Biochemist: What surface of the flagellar export chaperone FliS does this nanobody cover?

Structural biologist: Mainly two helical stretches, one rich in acidic side chains, the other mixing arginines with nonpolar residues. All structures and binding outcomes here are computed predictions, not measurements.

Biochemist: The target, FliS from Gammaproteobacteria, is: MFTDDNPLTAYQHNAGAARIASASPQQLVVILLDHLLDELDCIESHIATRQLNSKGDSISKCLEILHVLDASLDIQNGGALAENLHQLYDFCCRRLLDANLRNQVAPLAEVRRVIIPLKEGWEGTRG

The starting binder is: ELQLVESGGGLVQAGGSLTVSCAASGFVSNISLMHWSRQAPGKERELVATINRRGNIIYADTVKGRFTISRDNAKNTLYLQMNSLKPEDTAMYYCARRPRSPNEFEYWGQGTQVTVSG

A model of the two together, with the target as the first chain:
Amino acid sequence: MFTDDNPLTAYQHNAGAARIASASPQQLVVILLDHLLDELDCIESHIATRQLNSKGDSISKCLEILHVLDASLDIQNGGALAENLHQLYDFCCRRLLDANLRNQVAPLAEVRRVIIPLKEGWEGTRG
Amino acid sequence: ELQLVESGGGLVQAGGSLTVSCAASGFVSNISLMHWSRQAPGKERELVATINRRGNIIYADTVKGRFTISRDNAKNTLYLQMNSLKPEDTAMYYCARRPRSPNEFEYWGQGTQVTVSG
């Protein structure tokens, strides 16, 4: 699923050296998915408080996380799983852009419905 | 079931301070967001402050710099410290907790009244 030049490693390096030293690729995915879920809470709160500039910042953080996850997929060697994950990440990006455009929280719930089971699947593969 | 009970409300002079708290029992481990909301007479309920699992905190613009949300996980208690209170802060204050699953309803307390005179 993951290539040797994994964008997750580059993202981890930019986020902090201590996390790079201690995290496997599977741990990095779970960390990113947790960050995404927590940032969705921020988007919802910014919409509810009409803080639209901060909402945009939080949307951009979510899109960056999704782009890192998507870029880490080995489409050539990952088979149907890598293709399915790509489509799920793309779906989440589209829902986030819709939430941003319309200042609505309903698309965020659709993103959570994708991300929560995905995170649980990663945690359950070998914990 | 998770139950939330607010306390600490009361009558305060404008410019004064008050801290409200929200004790939880029957705690569930999948809570993604905790928040305070308020409802003034004749107005819709509005979000005041939130804190998520990572500790990210967001305030409504009307309370920034004056209010502080915090939590004590050992006591299962959420706090809202309110300084420089104004008459427009008068409202019923509710604490709430949102489960991580989007298919579950939020848990809400019964509220505590804060009245600012002056």
């Amino acid at each position: 699923m993951f290539t040797d030049d994994n964008p997750l490693t580059a993202y981890q390096h930019n986020a902090g050296a201590a996390r790079i030293a201690s995290a496997s690729p599977q741990q990095l995915v779970v960390i990113l998915l947790d960050h995404l879920l927590d940032e969705l809470d921020c988007i919802e709160s910014h919409i509810a408080t009409r803080q639209l500039n901060s909402k945009g910042d939080s949307i951009s953080k979510c899109l960056e996380i999704l782009h890192v996850l998507d870029a880490s997929l080995d489409i050539q060697n990952g088979g149907a799983l890598a293709e399915n994950l790509h489509q799920l990440y793309d779906f989440c990006c589209r829902r986030l852009l819709d939430a941003n455009l319309r200042n609505q929280v309903a698309p965020l719930a659709e993103v959570r419905r994708v991300i929560i089971p995905l995170k649980e699947g990663w945690e359950g593969t070998r914990g | 079931e998770l139950q939330l009970v607010e306390s600490g409300g009361g009558l305060v002079q404008a410019g004064g301070s008050l801290t409200v708290s929200c004790a939880a029992s029957g705690f569930v481990s999948n809570i993604s967001l905790m928040h305070w909301s308020r409802q003034a007479p004749g107005k819709e309920r509005e979000l005041v402050a939130t804190i998520n699992r990572r500790g990210n905190i967001i305030y409504a613009d009307t309370v920034k710099g004056r209010f502080t949300i915090s939590r004590d996980n050992a006591k299962n208690t959420l706090y809202l410290q309110m300084n420089s209170l104004k008459p427009e802060d008068t409202a019923m204050y509710y604490c709430a907790r949102r489960p991580r699953s989007p298919n579950e309803f939020e848990y809400w307390g019964q509220g505590t009244q804060v009245t600012v005179s002056g």

Numbering runs sequentially along each chain, not by an antibody scheme. In the first round, does L33K/R98H impair binding?

Structural biologist: Binder Leu33 rests against target Asp41, while binder Arg98 forms a salt bridge with target Glu44. Yes, predicted binding is impaired. No reliable pose emerges; losing the bridge may matter, but either replacement could be responsible.

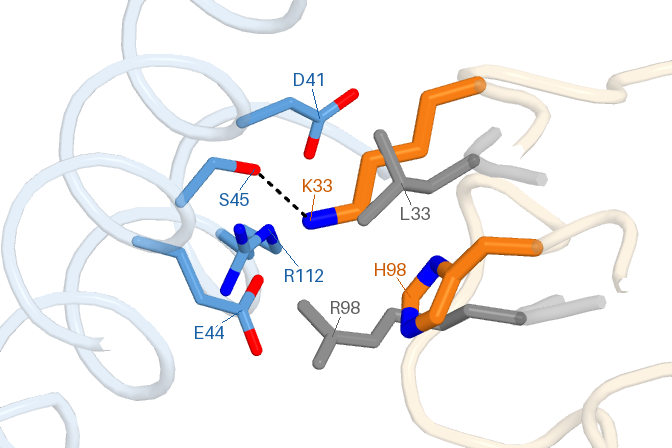
L33K/R98H, with old side chains gray, new ones orange, and target Asp41, Glu44, Ser45 and Arg112 blue. Dashes in these pictures mark polar contacts in a single prediction; the text counts only contacts that most of the models share.

Biochemist: Judge R98Q alone: does binding drop?

Structural biologist: The binder's arginine pairs with target Glu44 but also lies near the target's positive Arg112. Yes, predicted binding drops. The pose is uncertain, but the salt bridge probably outweighs that repulsion.

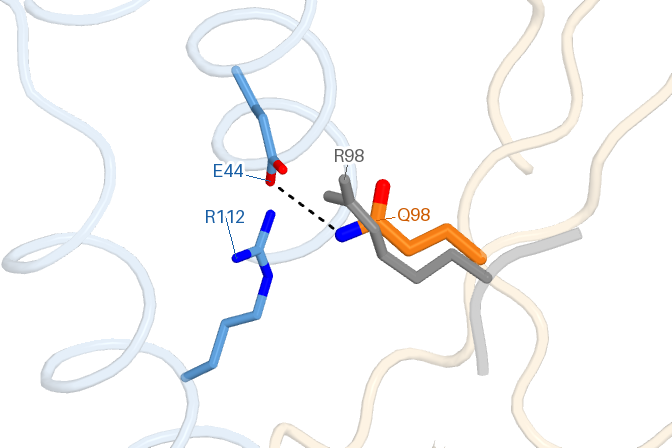
R98Q beside target Glu44 and Arg112.

Biochemist: P102V: good idea or bad idea?

Structural biologist: Pro102, in the binder's CDR3, touches target Arg112 and Arg113. Good idea: predicted affinity rises greatly, making this the parent, the design that subsequent replacements build on. Valine covers target Arg113, Ile116 and Pro117, and binder Glu104 gains a salt bridge to target Arg112. Its branched side chain probably suits this nonpolar patch, and removing proline may let the loop settle.

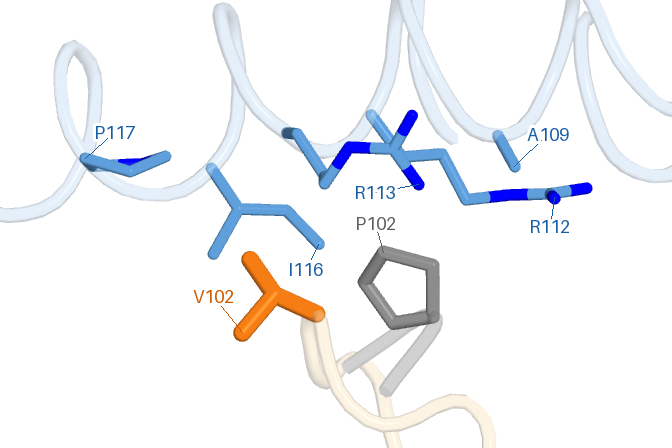
P102V with target Arg112, Arg113, Ile116 and Pro117.

Biochemist: Does S32Y/V102E weaken binding?

Structural biologist: Binder Ser32 hydrogen-bonds to target Asp41, and the valine occupies that patch. Yes, modelled binding is severely impaired, with no dependable pose. Tyrosine may be too bulky, or glutamate too polar for its neighbours.

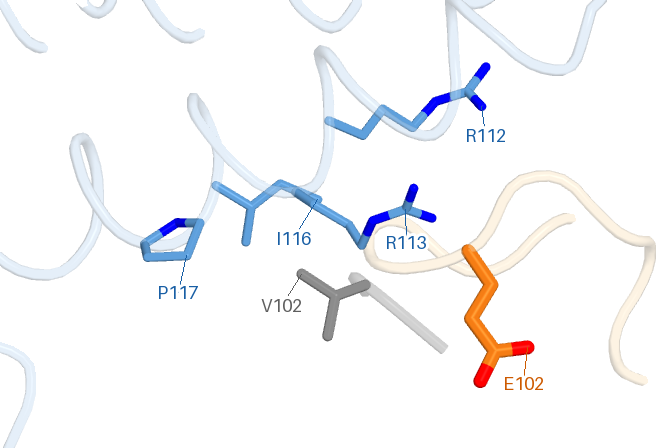
V102E laid onto the parent's pose, near target Arg113, Ile116 and Pro117.

Biochemist: Does binding fall with L33I/S101K?

Structural biologist: In this parent, Leu33 only grazes target Asp41 and Ser45, and binder Ser101 grazes target Ile116. Yes, it is predicted to fall. The new side chains remain just as peripheral, but binder Asn52 loses its hydrogen bond to the target's Asp38 backbone, and binder Asn56 leaves target Cys42. The cost may be indirect, through CDR2.

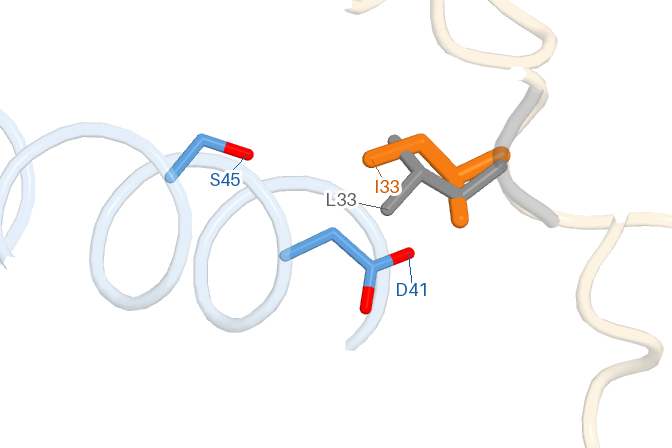
L33I near target Asp41 and Ser45.

Biochemist: Is S32Y/I58E a good or bad idea?

Structural biologist: The serine bonds to target Asp41, while binder Ile58 lies against target Cys42, Ser45 and His46. Bad idea; expected binding drops steeply, and the binder cannot be placed reliably. Both variants containing S32Y fare poorly, but neither separates it from a new glutamate.

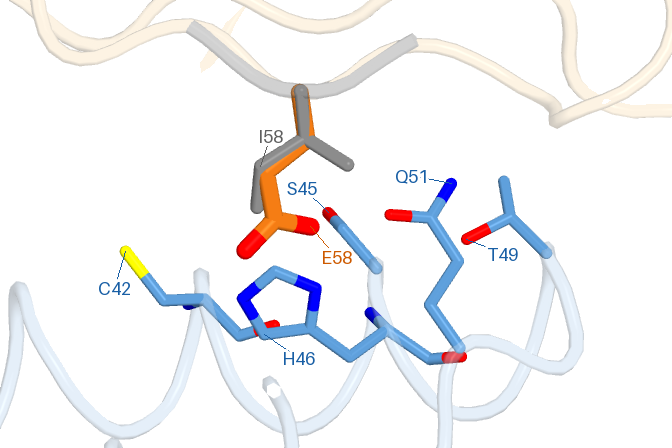
I58E laid onto the parent's pose, near target Cys42, Ser45 and His46.

Biochemist: Does N52K/I58S impair binding?

Structural biologist: Binder Asn52 bonds to the backbone of target Asp38, and the isoleucine covers target Cys42, Ser45 and His46. Yes, predicted binding suffers greatly. Without a trustworthy pose, I can only suspect the loss of that bond, the nonpolar cover, or both.

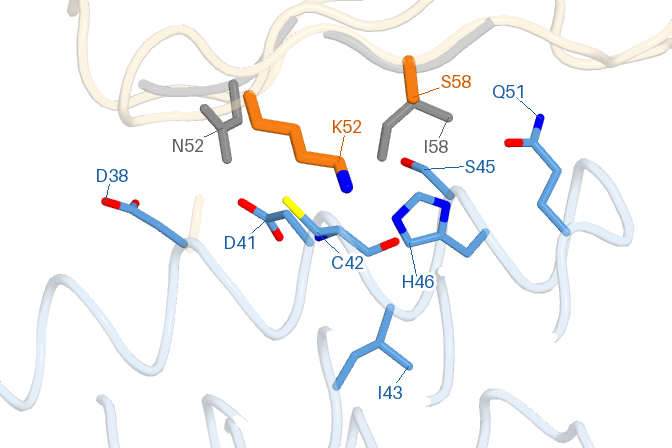
N52K/I58S laid onto the parent's pose, near target Asp38, Cys42, Ser45 and His46.

Biochemist: Judge I58V/S101T: does binding drop?

Structural biologist: That replaces the same isoleucine, plus the serine brushing target Ile116. No, predicted binding climbs, and this becomes the parent. Valine keeps target Ser45 and His46 while releasing Cys42, threonine still hardly reaches target Ile116, and binder Thr50 now presses against target Ser45. A smaller nonpolar side chain may allow closer seating, though either replacement could supply the gain.

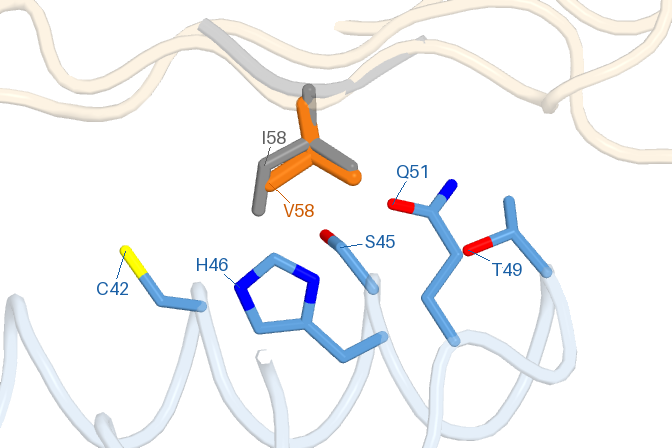
I58V with target Cys42, Ser45 and His46.

Biochemist: And V58N, good idea or bad?

Structural biologist: Binder Val58 sits against target Ser45 and His46. Bad idea; computed binding falls sharply. Asparagine keeps both contacts and adds hydrogen bonds to the target's Thr49 and Ser45 backbone. Other polar contacts appear too, although binder Asn52 loses its bond to target Asp38. Perhaps the new bonds fail to repay the cost of stripping water from the amide.

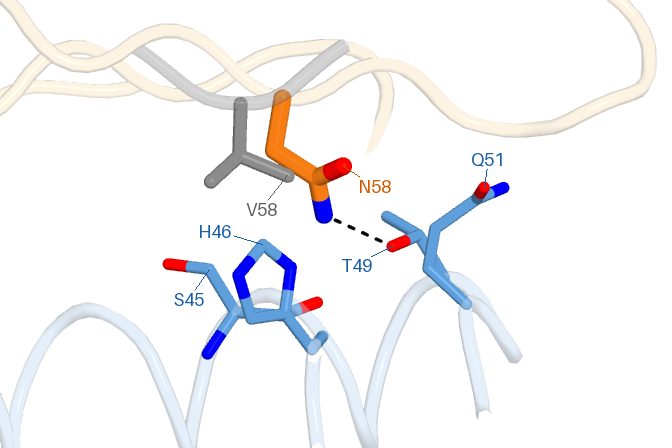
V58N among target Ser45, His46, Thr49 and Gln51.

Biochemist: Does R54H/V58T hurt binding?

Structural biologist: Binder Arg54 leans on target His35 and Asp38, and the valine on target Ser45 and His46. Yes, predicted binding is much weaker. Histidine hydrogen-bonds to target Asp38 and threonine to target His46, but binder Asn52, Asn56 and Val102 each lose a contact. Threonine resembles valine in shape, so polarity is again a suspect, as is the arginine's lost charge.

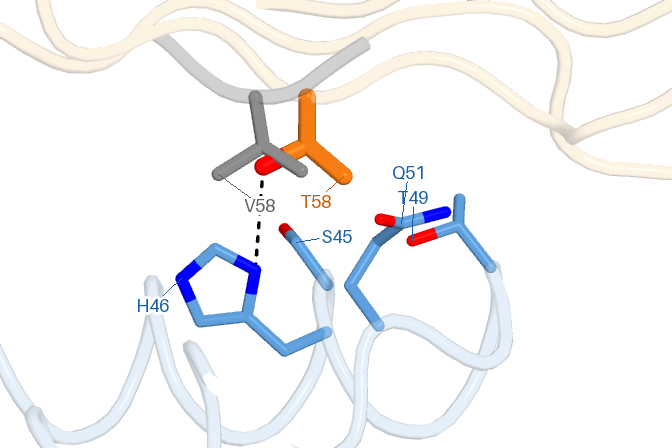
V58T beside target Ser45, His46 and Thr49.

Biochemist: Consider N56R/V102P: does binding decline?

Structural biologist: Binder Asn56 touches target Cys42, and binder Val102 covers target Arg113, Ile116 and Pro117. Yes, modelled binding declines heavily, leaving no clear pose. Arginine may crowd its site while proline gives back the earlier gain.

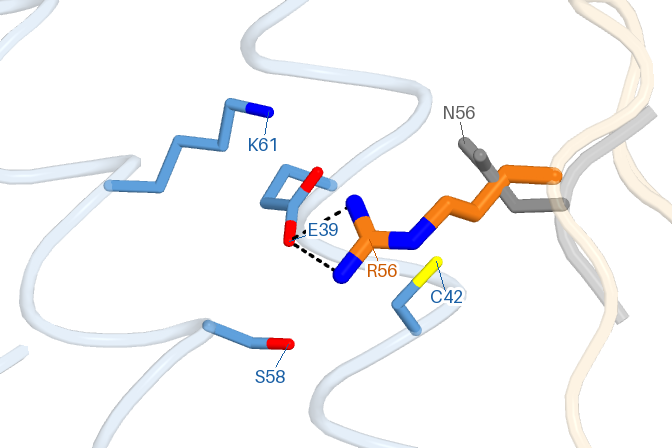
N56R near target Glu39, Cys42, Ser58 and Lys61.

Biochemist: R100W: good or bad for binding?

Structural biologist: Binder Arg100 forms salt bridges with target Asp34, Asp38 and Asp41, and lies along target Leu37 and Ile116. Bad; predicted affinity plunges. Tryptophan keeps those nonpolar contacts and hydrogen-bonds to target Asp41, but a neutral ring presumably cannot replace a positive charge among three carboxylates.

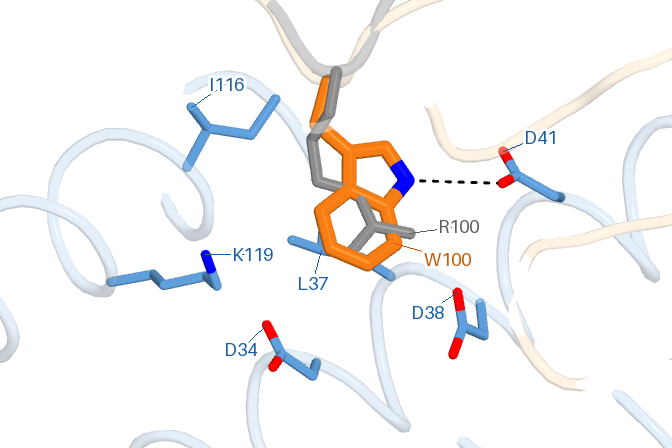
R100W with target Asp34, Leu37, Asp38, Asp41 and Ile116.

Biochemist: Does V102P by itself impair binding?

Structural biologist: The valine again starts on target Arg113, Ile116 and Pro117. Yes, computed binding is impaired. Proline keeps the first two but misses target Pro117, suggesting that valine's reach matters. The loss is milder than with N56R/V102P, so N56R probably adds harm of its own.

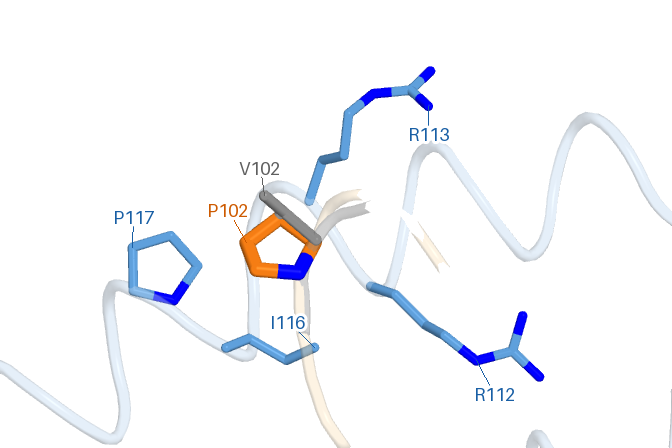
V102P beside target Arg113, Ile116 and Pro117.

Biochemist: Judge R100K: does binding drop?

Structural biologist: The arginine spans target Asp34, Asp38 and Asp41 and touches Leu37 and Ile116. Yes, predicted binding drops a long way. Lysine retains the bridges to target Asp34 and Asp38 but loses Asp41 and Ile116. Charge alone seems insufficient; arginine's broad, flat tip can engage more partners at once.

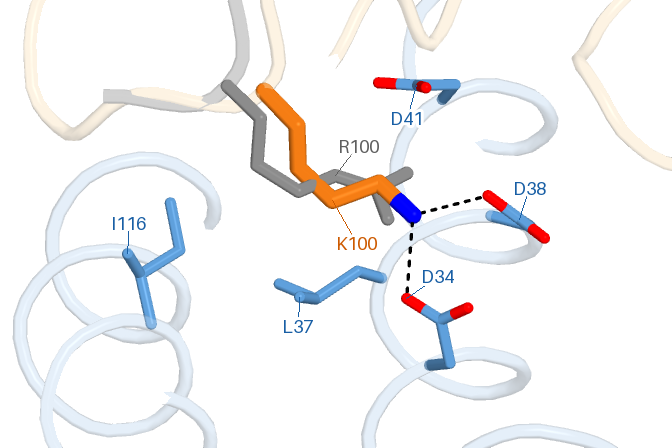
R100K among target Asp34, Asp38, Asp41 and Ile116.

Biochemist: Is M34S/Y59F a good idea or a bad one?

Structural biologist: Binder Met34 has no lasting target contact, and binder Tyr59 bonds through its backbone to target Gln51. Good idea: expected affinity rises, and this is now the parent. Serine likewise makes no steady contact, and phenylalanine keeps the backbone bond. Elsewhere, binder Ser32 gains a hydrogen bond to target Asp41, and binder Arg54 a salt bridge to target Asp38. The benefit may be indirect, and cannot be assigned to one replacement.

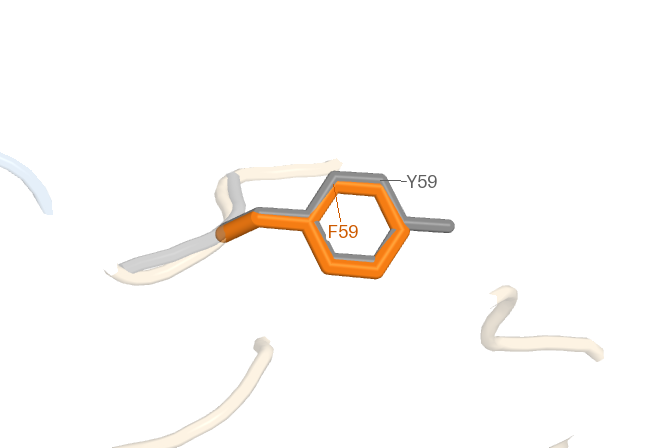
Y59F, with no target residue close enough to draw.

Biochemist: Does V58N/F59T weaken binding?

Structural biologist: The valine meets target Ser45 and His46, and the phenylalanine's backbone bonds to target Gln51. Yes, modelled binding is far weaker. Threonine preserves that bond, while asparagine hydrogen-bonds to target Ser45, His46, Thr49 and Gln51. Those contacts don't explain the loss, but it echoes V58N alone.

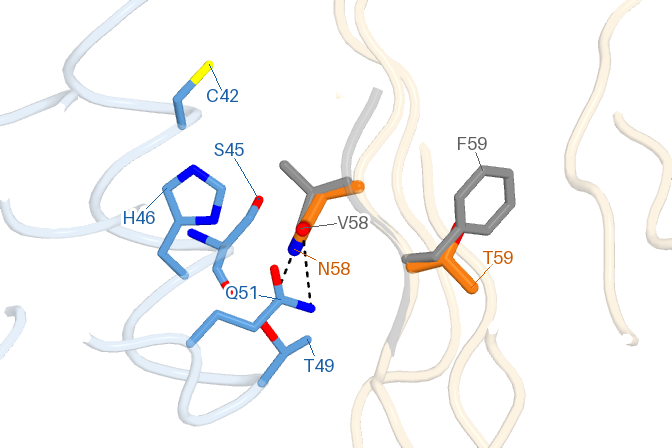
V58N/F59T with target Ser45, His46, Thr49 and Gln51.

Biochemist: Your verdict on R54T: does binding fall?

Structural biologist: Binder Arg54 touches target His35 and forms a salt bridge with target Asp38. Yes, predicted binding falls. Threonine scarcely reaches that aspartate, and binder Ser32 and Asn52 lose contacts with target Asp41. Length and positive charge probably both help here, consistent with the round containing R54H.

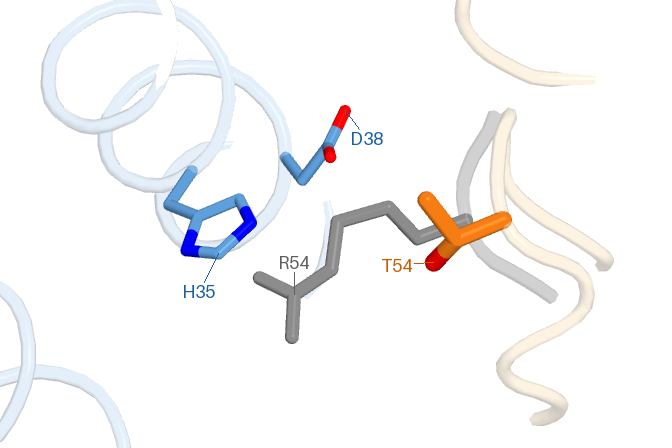
R54T near target His35 and Asp38.

Biochemist: Which design comes out best overall?

Structural biologist: The one carrying M34S/I58V/Y59F/S101T/P102V, with a confidently modelled interface and far better predicted binding than the start. Its sequence is: ELQLVESGGGLVQAGGSLTVSCAASGFVSNISLSHWSRQAPGKERELVATINRRGNIVFADTVKGRFTISRDNAKNTLYLQMNSLKPEDTAMYYCARRPRTVNEFEYWGQGTQVTVSG

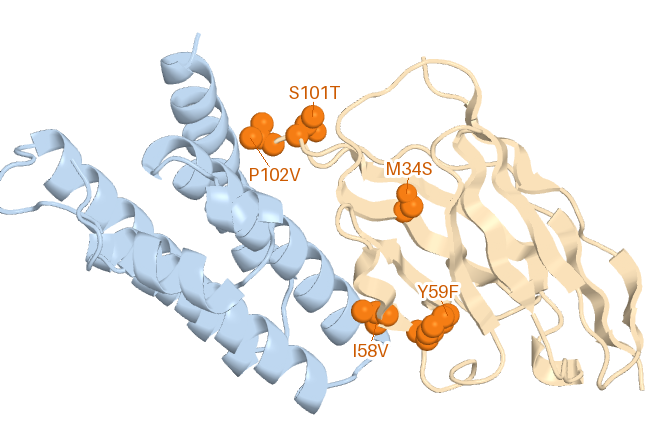
The final complex, with FliS pale blue, the binder pale orange, and side chains that differ from the start as orange spheres.

Biochemist: So what does this target want from a binder?

Structural biologist: The predictions favor binder arginines facing the acidic helix: Arg100 across target Asp34, Asp38 and Asp41, Arg98 at target Asp41 and Glu44, and Arg54 at target Asp38. They also favor compact nonpolar side chains, with binder Val102 on target Arg113, Ile116 and Pro117, and binder Val58 on target Ser45 and His46. Around these lie hydrogen bonds from binder Ser32, Thr50 and Asn52, and the salt bridge from binder Glu104 to target Arg112.

In the binder, they argue against lysine or tryptophan at 100, shorter neutral residues at 54 or 98, and proline at 102. They also disfavor polar side chains at 58, most clearly asparagine, even when these add hydrogen bonds.